Target, a bacterial GNAT family acetyltransferase: MKIRPFQLPDQKSVVDLWIKCGLVVSHNNPILDIERKMMVNPEWFLVGEIDGDVIATCMAGFEGHRGWINYLAVRPDLQGHGFGKMIMERVEVMLKAVGCPKINLQIRSTNQIVISFYESLGYRQDPVVSMGKRLIPDNPCPDEQGGAPEPLASV

Starting binder, a nanobody (VHH) of 121 residues: EVQLVESGGRLVRTGGSLRLSCAASGDTDGIASMGWFRQAPGKEREVVAEILSRSGLTWHADFVKGRFTISRDNAKNTVYLQMNSLKPEDTAVYYCAAMSLRNYYYGYDHWGQGTQVTVSS

Here is the predicted structure of the unmutated complex.
Amino acid sequence: MKIRPFQLPDQKSVVDLWIKCGLVVSHNNPILDIERKMMVNPEWFLVGEIDGDVIATCMAGFEGHRGWINYLAVRPDLQGHGFGKMIMERVEVMLKAVGCPKINLQIRSTNQIVISFYESLGYRQDPVVSMGKRLIPDNPCPDEQGGAPEPLASV
Amino acid sequence: EVQLVESGGRLVRTGGSLRLSCAASGDTDGIASMGWFRQAPGKEREVVAEILSRSGLTWHADFVKGRFTISRDNAKNTVYLQMNSLKPEDTAVYYCAAMSLRNYYYGYDHWGQGTQVTVSS
């Protein structure tokens, strides 16, 4: 798998991958998420490709205190083959190189597969509560999209 | 819906310059990105340049790098392609396209009719 920064021509392939992985939810527009990320360290928005096909993504950030992971995705038929590990290891090298001391991320408490994945990479659960507040709605009609729990990664 | 109208395609000499325009009308607030594409006879349509509607961030294909520049006038809902140092291989029909925030499942799903650019030797 070749790992490189995202470029705008990848946009459809990346969104299609996120849809297949169940990462597109009613409260977030994936096109707006891409646009916002392209304004903030776009070199840390990675895609993994095989033969020109986008098969994995990772959206990494460093807000000055902690690194953060969003949109970690592997194409469903290629999951469980180490591609999630490959892209995470690249992200860890990149964030360490800029002095990022710790990476944080969020996982649904019921998603044991993703919990076990990150634990296998040396991540540990922190004894904290996660809190969020919506500041700007992405979609004008959020009621028209499903209300299923939001996944945070699909590996 | 969104409607796109291209203009400015014409015959120019090799080394010449041309500016294409794409006027967008209708529900333009729902546009996520716009792009210029081209199709030469017998070839597949290919992306030339893209621009994000909110940030204005741009991307250009390597085969036009340093020669073509995409830009936008937000007040006019118009996207431009400035084409410099034109070559005969730039001869194609140039299409303007838009991707909507609501219909992103389809990618670029709004297209103009195209404008012919012909570069003579």

The site is mostly helical. The target offers hydrophobic side chains, including L8, P9, I19, I31, L32 and M38, interspersed with polar Q11, K12 and E35 and bordered by a loop containing N29. The nanobody meets it mainly through its CDR2 and CDR3 loops. Numbering is sequential along each chain and follows no antibody scheme.

All structures and changes in binding here come from computation, not experiment. Each candidate is made from, and compared with, the best design so far, called the template. Every replacement is in the binder.

## Candidate 1

What does W59→M do in CDR2?

Prediction: It is predicted to weaken binding greatly. In the template, W59 rests against target L8 and P9, whereas the candidate has no reliably modelled complex. A flexible methionine probably cannot replace the broad, flat ring that tryptophan presents to leucine and proline. W59 stays.

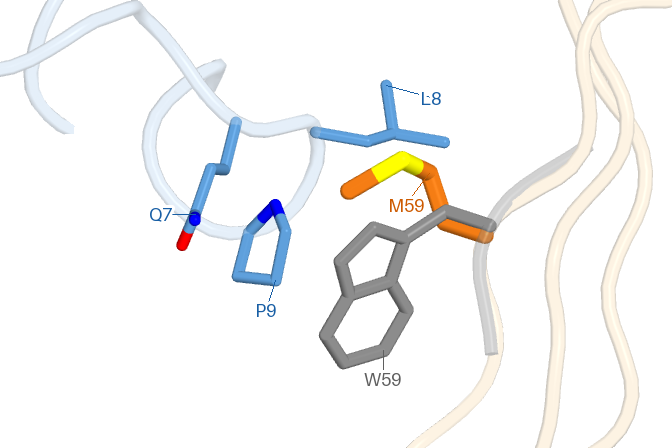
W59→M beside target Q7, L8 and P9, with the old side chain gray, the new one orange and target residues blue. Throughout, dashed lines are the polar contacts of just the one model drawn; the text follows the consensus of the predictions, so the two can differ.

## Candidate 2

How does L52→D in CDR2 fare with L101→I in CDR3?

Prediction: The pair is far inferior by the score and is dropped. Binder L52 lies against target L8 and E35, while L101 contacts target I31 and L32 and hydrogen-bonds through its backbone to N29. The candidate cannot be placed with confidence. Aspartate near acidic E35 is a plausible cause, but isoleucine's different branching may also matter.

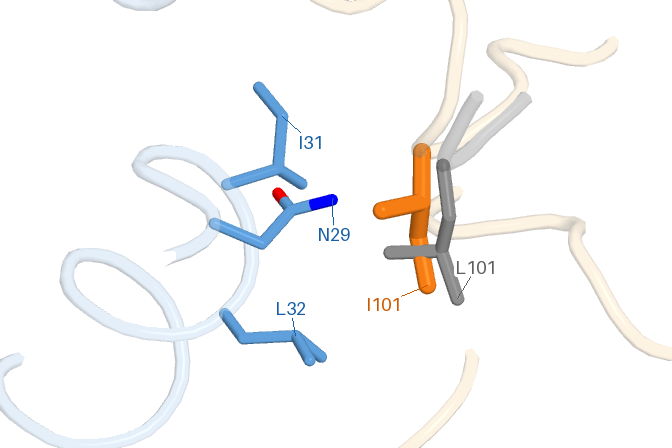
L101→I, laid onto the template's pose, with target N29, I31 and L32.

## Candidate 3

What happens when CDR3 receives two tyrosines, M99→Y and L101→Y?

Prediction: Together they are predicted to strengthen binding greatly. M99 only grazes target Q11 and I31, whereas Y99 packs against both and against K12. Y101 keeps the leucine's contacts and also reaches target E35, with which it forms a hydrogen bond.

Elsewhere, binder S33 gains a hydrogen bond to target Q11, while target E35 loses its packing with L52 and its bonds to the backbones of R54 and S55. The larger rings probably fill the space around target I31 better, though neither can be credited alone. This candidate becomes the template.

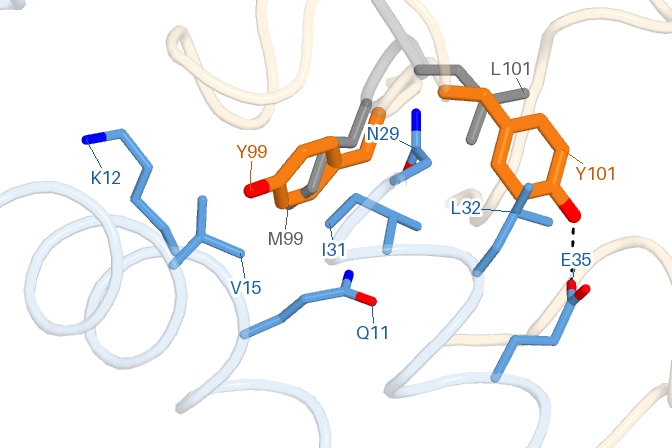
M99→Y and L101→Y among target Q11, K12, N29, I31, L32 and E35.

## Candidate 4

What follows from R54→F in CDR2 together with Y99→Q in CDR3?

Prediction: These replacements are predicted to impair binding severely. In the template, R54 lies against target E35, and Y99 against target Q11, K12 and I31. No dependable pose emerges for the candidate. Losing a positive charge beside the glutamate, losing the ring at 99, or both could be responsible. The template stands.

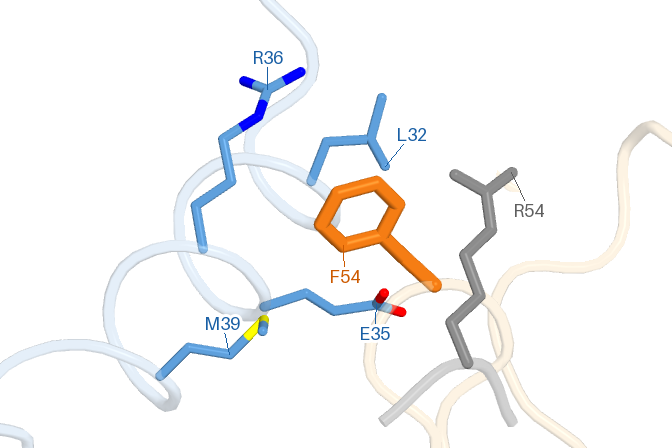
R54→F with target L32, E35, R36 and M39.

## Candidate 5

What if two CDR3 tyrosines become small polar residues, Y104→D and Y105→N?

Prediction: By the score, the result is far inferior. Y104 normally covers target V15, V24, N29, P30 and I31, and Y105 touches target I19. The candidate's placement is uncertain, but short polar side chains seem poorly matched to this largely hydrophobic surface. Both tyrosines stay.

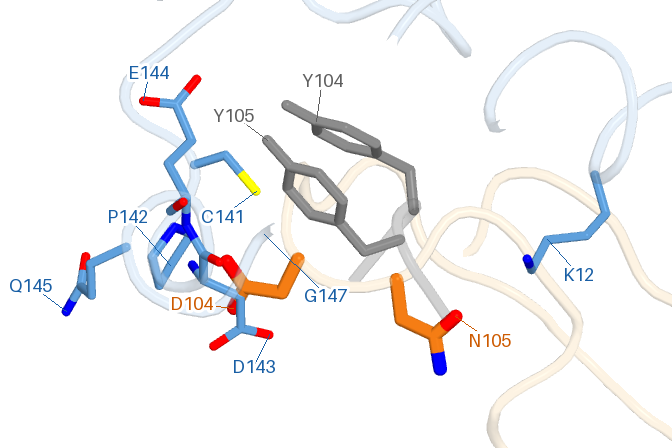
Y104→D and Y105→N, laid onto the template's pose, with target residues including K12 and C141 to Q145.

## Candidate 6

How does W59→M in CDR2 behave alongside R102→Y in CDR3?

Prediction: The combination is predicted to weaken binding sharply and is set aside. W59 packs against target Q7, L8 and P9, while R102 merely brushes target C141 and P142. There is no trustworthy model of the new contacts. Since W59→M alone does similar harm in candidate 1, the missing tryptophan may be explanation enough, leaving the effect of R102→Y unknown.

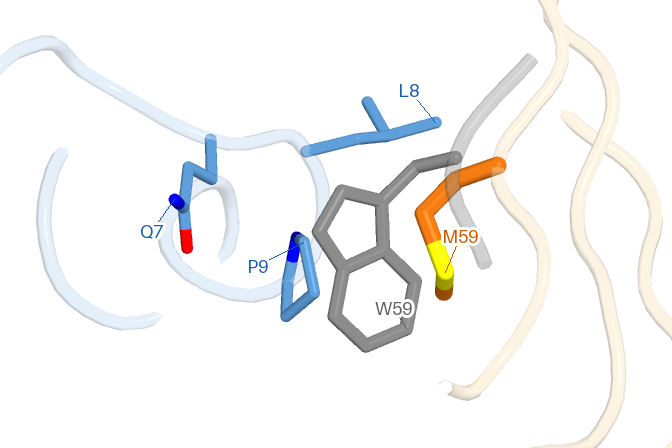
W59→M with target Q7, L8 and P9.

## Candidate 7

What is the effect of R102→M and Y104→S, both in CDR3?

Prediction: They are predicted to impair binding greatly. R102 has only marginal contact, but Y104 spans the patch around target P30 and I31, which a serine could hardly cover. The candidate yields no convincing complex. As in candidate 5, loss of that ring is a likely cause, although neither candidate isolates it. The template is unchanged.

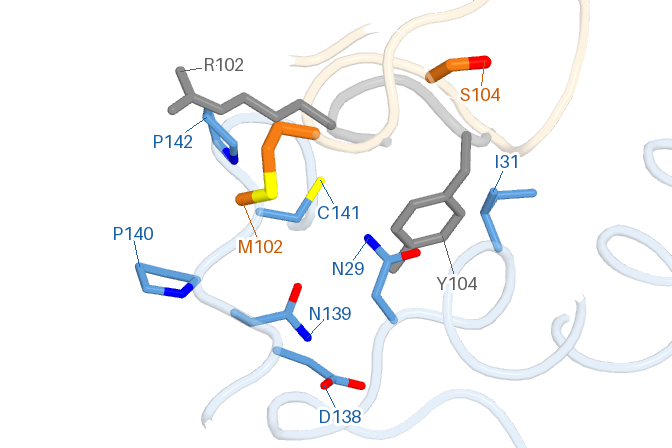
R102→M and Y104→S, laid onto the template's pose, with target N29, I31 and D138 to P142.

## Candidate 8

Does the side-chain branching matter in L57→I, in CDR2?

Prediction: This replacement is predicted to improve binding. L57 touches target L8 and M38, while I57 retains only M38, and binder E50 gains contact with target P9. Isoleucine is similarly hydrophobic but branches closer to the backbone, which may let its neighbours settle better. The contacts alone do not fully explain the gain. I57 joins the template.

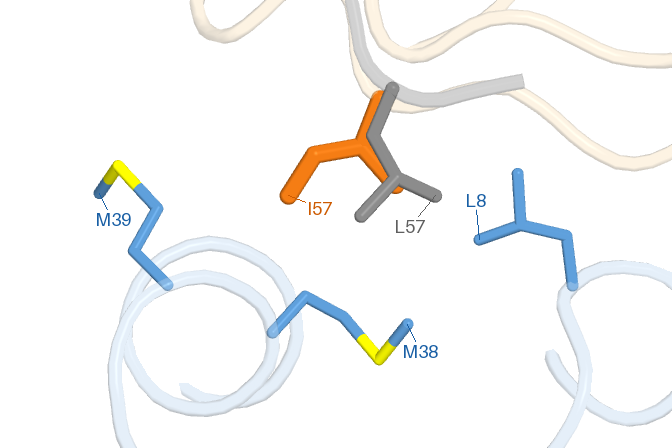
L57→I beside target L8, M38 and M39.

## Candidate 9

How does CDR3 respond to Y105→E?

Prediction: The candidate is about level with the template by the score. Tyrosine's packing against target I19 disappears, and E105 makes a backbone hydrogen bond to target K12. The two changes may offset each other, or this ring may contribute little. Y105 is retained.

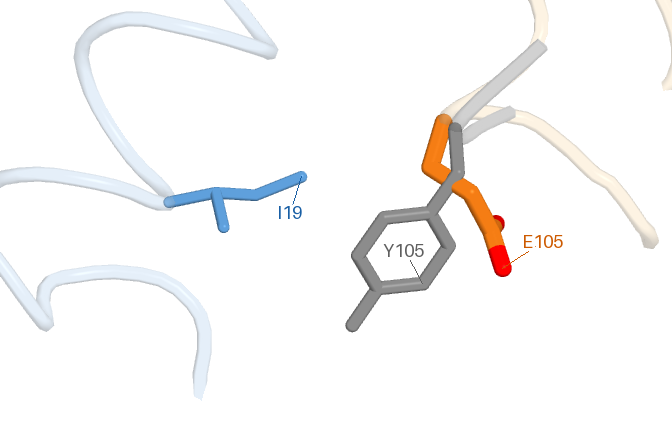
Y105→E with target I19.

## Candidate 10

What comes of shortening a CDR2 side chain with R54→A?

Prediction: It is predicted to weaken binding. Arginine lies along target E35, which alanine scarcely reaches, and binder E50 loses its contact with target P9. A long, positively charged side chain probably suits this acidic spot, so R54 stays.

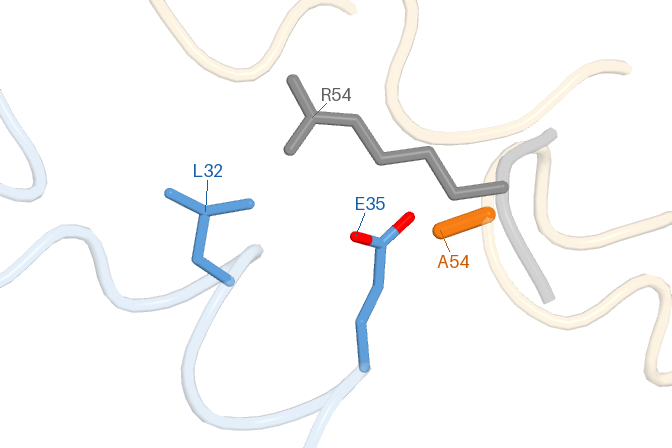
R54→A with target L32 and E35.

## Candidate 11

What do N103→H and D109→L do together in CDR3?

Prediction: The pair is superior by the score. Neither original residue holds a steady contact. H103 now hydrogen-bonds to the backbone of target V25 and N28 and packs against N139, while L109 just grazes target K12.

The binder also shifts. Its A32, V47 and L52 pick up target I31, P9 and E35, respectively. Meanwhile, S55 loses contact with target M39, and Y101 loses target L32 and its backbone bond to N29. Histidine's hold on the loop is an appealing explanation, but L109 may contribute too. Both enter the template.

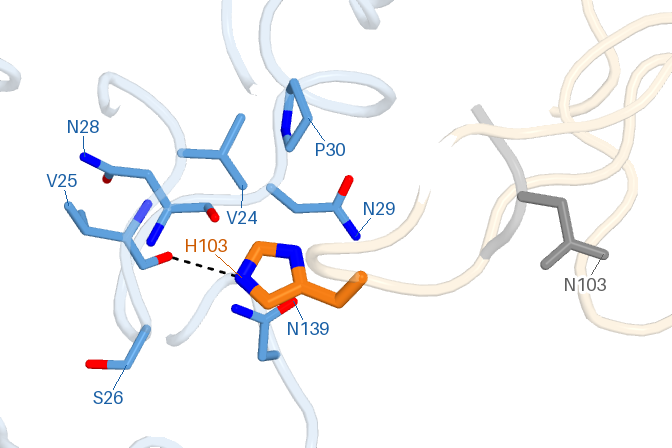
N103→H, with the old binder laid onto the new pose, near target V24 to S26, N28 to P30 and N139.

## Candidate 12

How do two larger side chains fare, A32→L in CDR1 and H103→W in CDR3?

Prediction: This pairing is predicted to impair binding greatly. L32 of the binder touches target I31 just as alanine does, but W103 keeps none of histidine's steady contacts. Binder Y104 also loses its packing and hydrogen bond with target S26, and E50 loses target P9.

New packing of binder S55 against target E35 and Y101 against target N29 evidently does not compensate. Tryptophan may fit the target loop poorly, though a cost from A32→L cannot be excluded. Neither is kept.

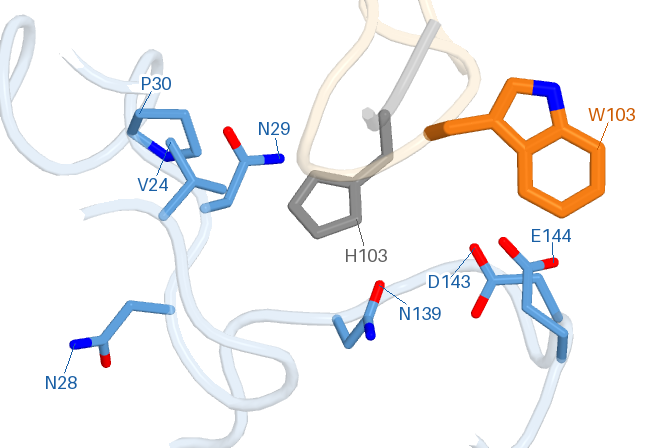
H103→W with target residues including V24, N28, N29, P30 and N139.

## Candidate 13

What results from Y99→F and H103→S in CDR3?

Prediction: The candidate is inferior by the score. F99 keeps tyrosine's contacts with target Q11, K12 and I31 and adds V15. S103 loses the bonds to target V25 and N28 and only skims N139, while binder Y104 loses target V24. The contacts suggest that serine is too short, although the missing hydroxyl at 99 is not tested separately. The template stands.

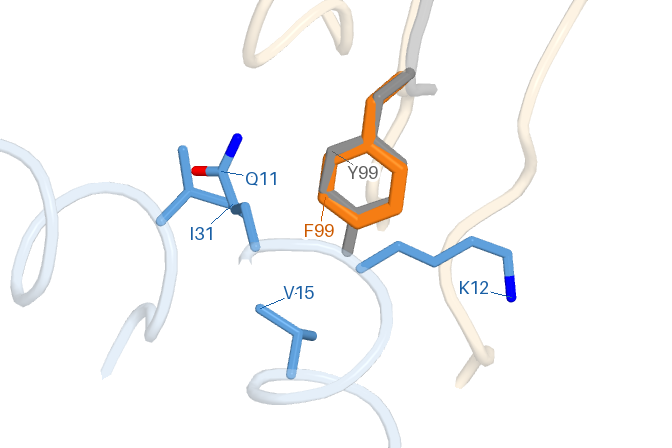
Y99→F among target Q11, K12, V15 and I31.

## Candidate 14

What does H103→D do on its own in CDR3?

Prediction: It is predicted to weaken binding greatly. Aspartate has no steady contact in place of histidine's with target V25, N28 and N139, and the binder moves. Binder S55 regains target M39, and Y101 regains target N29 and L32. However, R54 leaves target L32, and S55 loses its hydrogen bonds to target E35.

This single replacement supports a specific role for H103, which stays. Asparagine, tryptophan, serine and aspartate can all form hydrogen bonds, yet none holds the loop, so histidine's size and geometry probably matter.

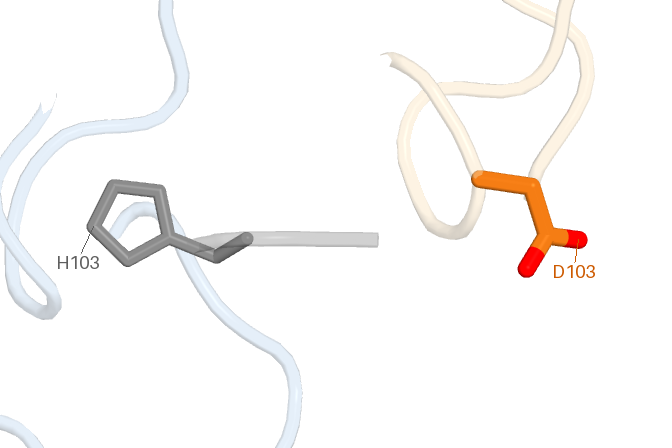
H103→D, with the old binder laid onto the new pose and no target residue near enough to be drawn.

## Candidate 15

How does CDR2 respond to L52→H and T58→W?

Prediction: The score places this candidate as far inferior, and it is dropped. L52 sits among target L8, E35 and M38, whereas T58 hardly meets target L8. With no reliable pose, the cause is uncertain. Polar histidine may suit leucine's partly hydrophobic niche poorly, as aspartate may in candidate 2, or bulky tryptophan may disturb the binder's local structure.

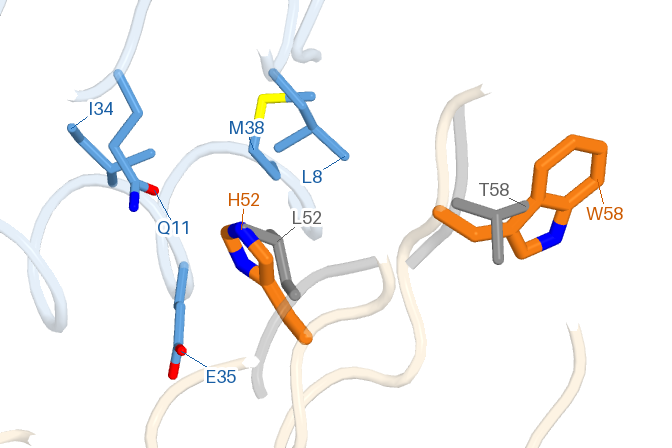
L52→H and T58→W with target L8, Q11, I34, E35 and M38.

## Candidate 16

What happens with S33→H in CDR1 and G107→E in CDR3?

Prediction: The two are predicted to impair binding severely. S33 hydrogen-bonds to target Q11, and the backbone of G107 to target K12. The candidate has no well-defined placement. Either position may lack room for a larger residue, and glycine may permit a backbone shape that glutamate resists. Neither replacement is kept.

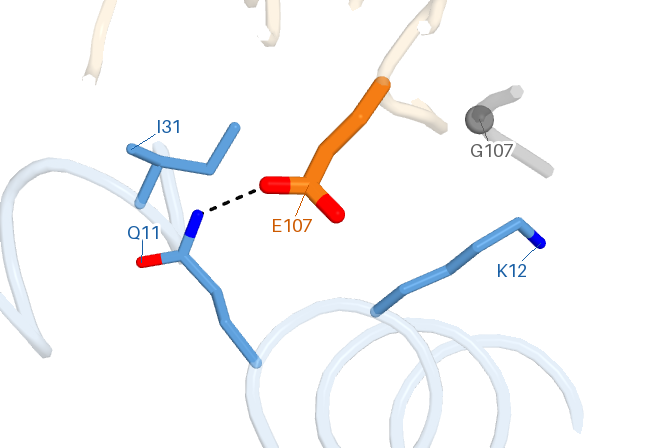
G107→E with target Q11, K12 and I31.

## The resulting design

Candidate 11 is the best overall and is far superior to the starting binder by the score. It carries L57→I, M99→Y, L101→Y, N103→H and D109→L, and its interface is modelled with confidence.

Final sequence: EVQLVESGGRLVRTGGSLRLSCAASGDTDGIASMGWFRQAPGKEREVVAEILSRSGITWHADFVKGRFTISRDNAKNTVYLQMNSLKPEDTAVYYCAAYSYRHYYYGYLHWGQGTQVTVSS

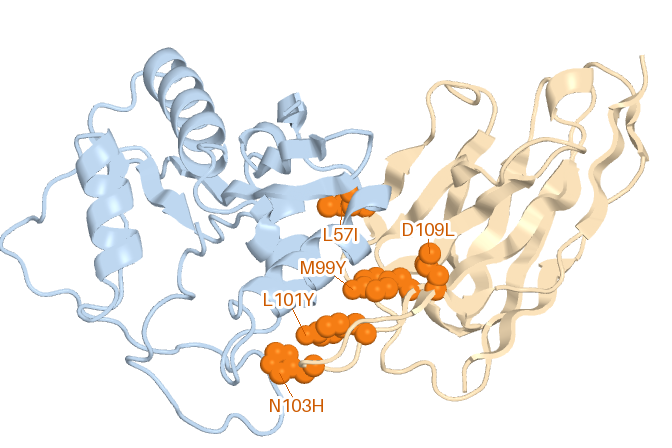
The whole final complex, with the target pale blue, the binder pale orange and side chains that differ from the start as orange spheres.

## What this target wants

In CDR3, the predictions favor aromatic packing beside a well-fitted polar contact. Tyrosines at 99 and 101, introduced as a pair, surround target I31. Y104 lies along target V24 to S26, and H103 bonds to the backbone of the same loop. Y106 covers target D16, I19 and K20, though it is never varied, while position 105 tolerates glutamate.

In CDR2, they favor tryptophan at 59 against target L8 and P9, isoleucine over leucine at 57 near target M38, and leucine at 52. Arginine at 54 and the hydrogen bonds from S53 to S55 engage target E35.

Single replacements argue most clearly against methionine at 59, aspartate at 103 and, less strongly, alanine at 54. Paired replacements suggest, with less certainty, avoiding polar residues at 52, loss of the rings at 99 and 104, tryptophan or serine at 103, and added bulk at 33 and 107.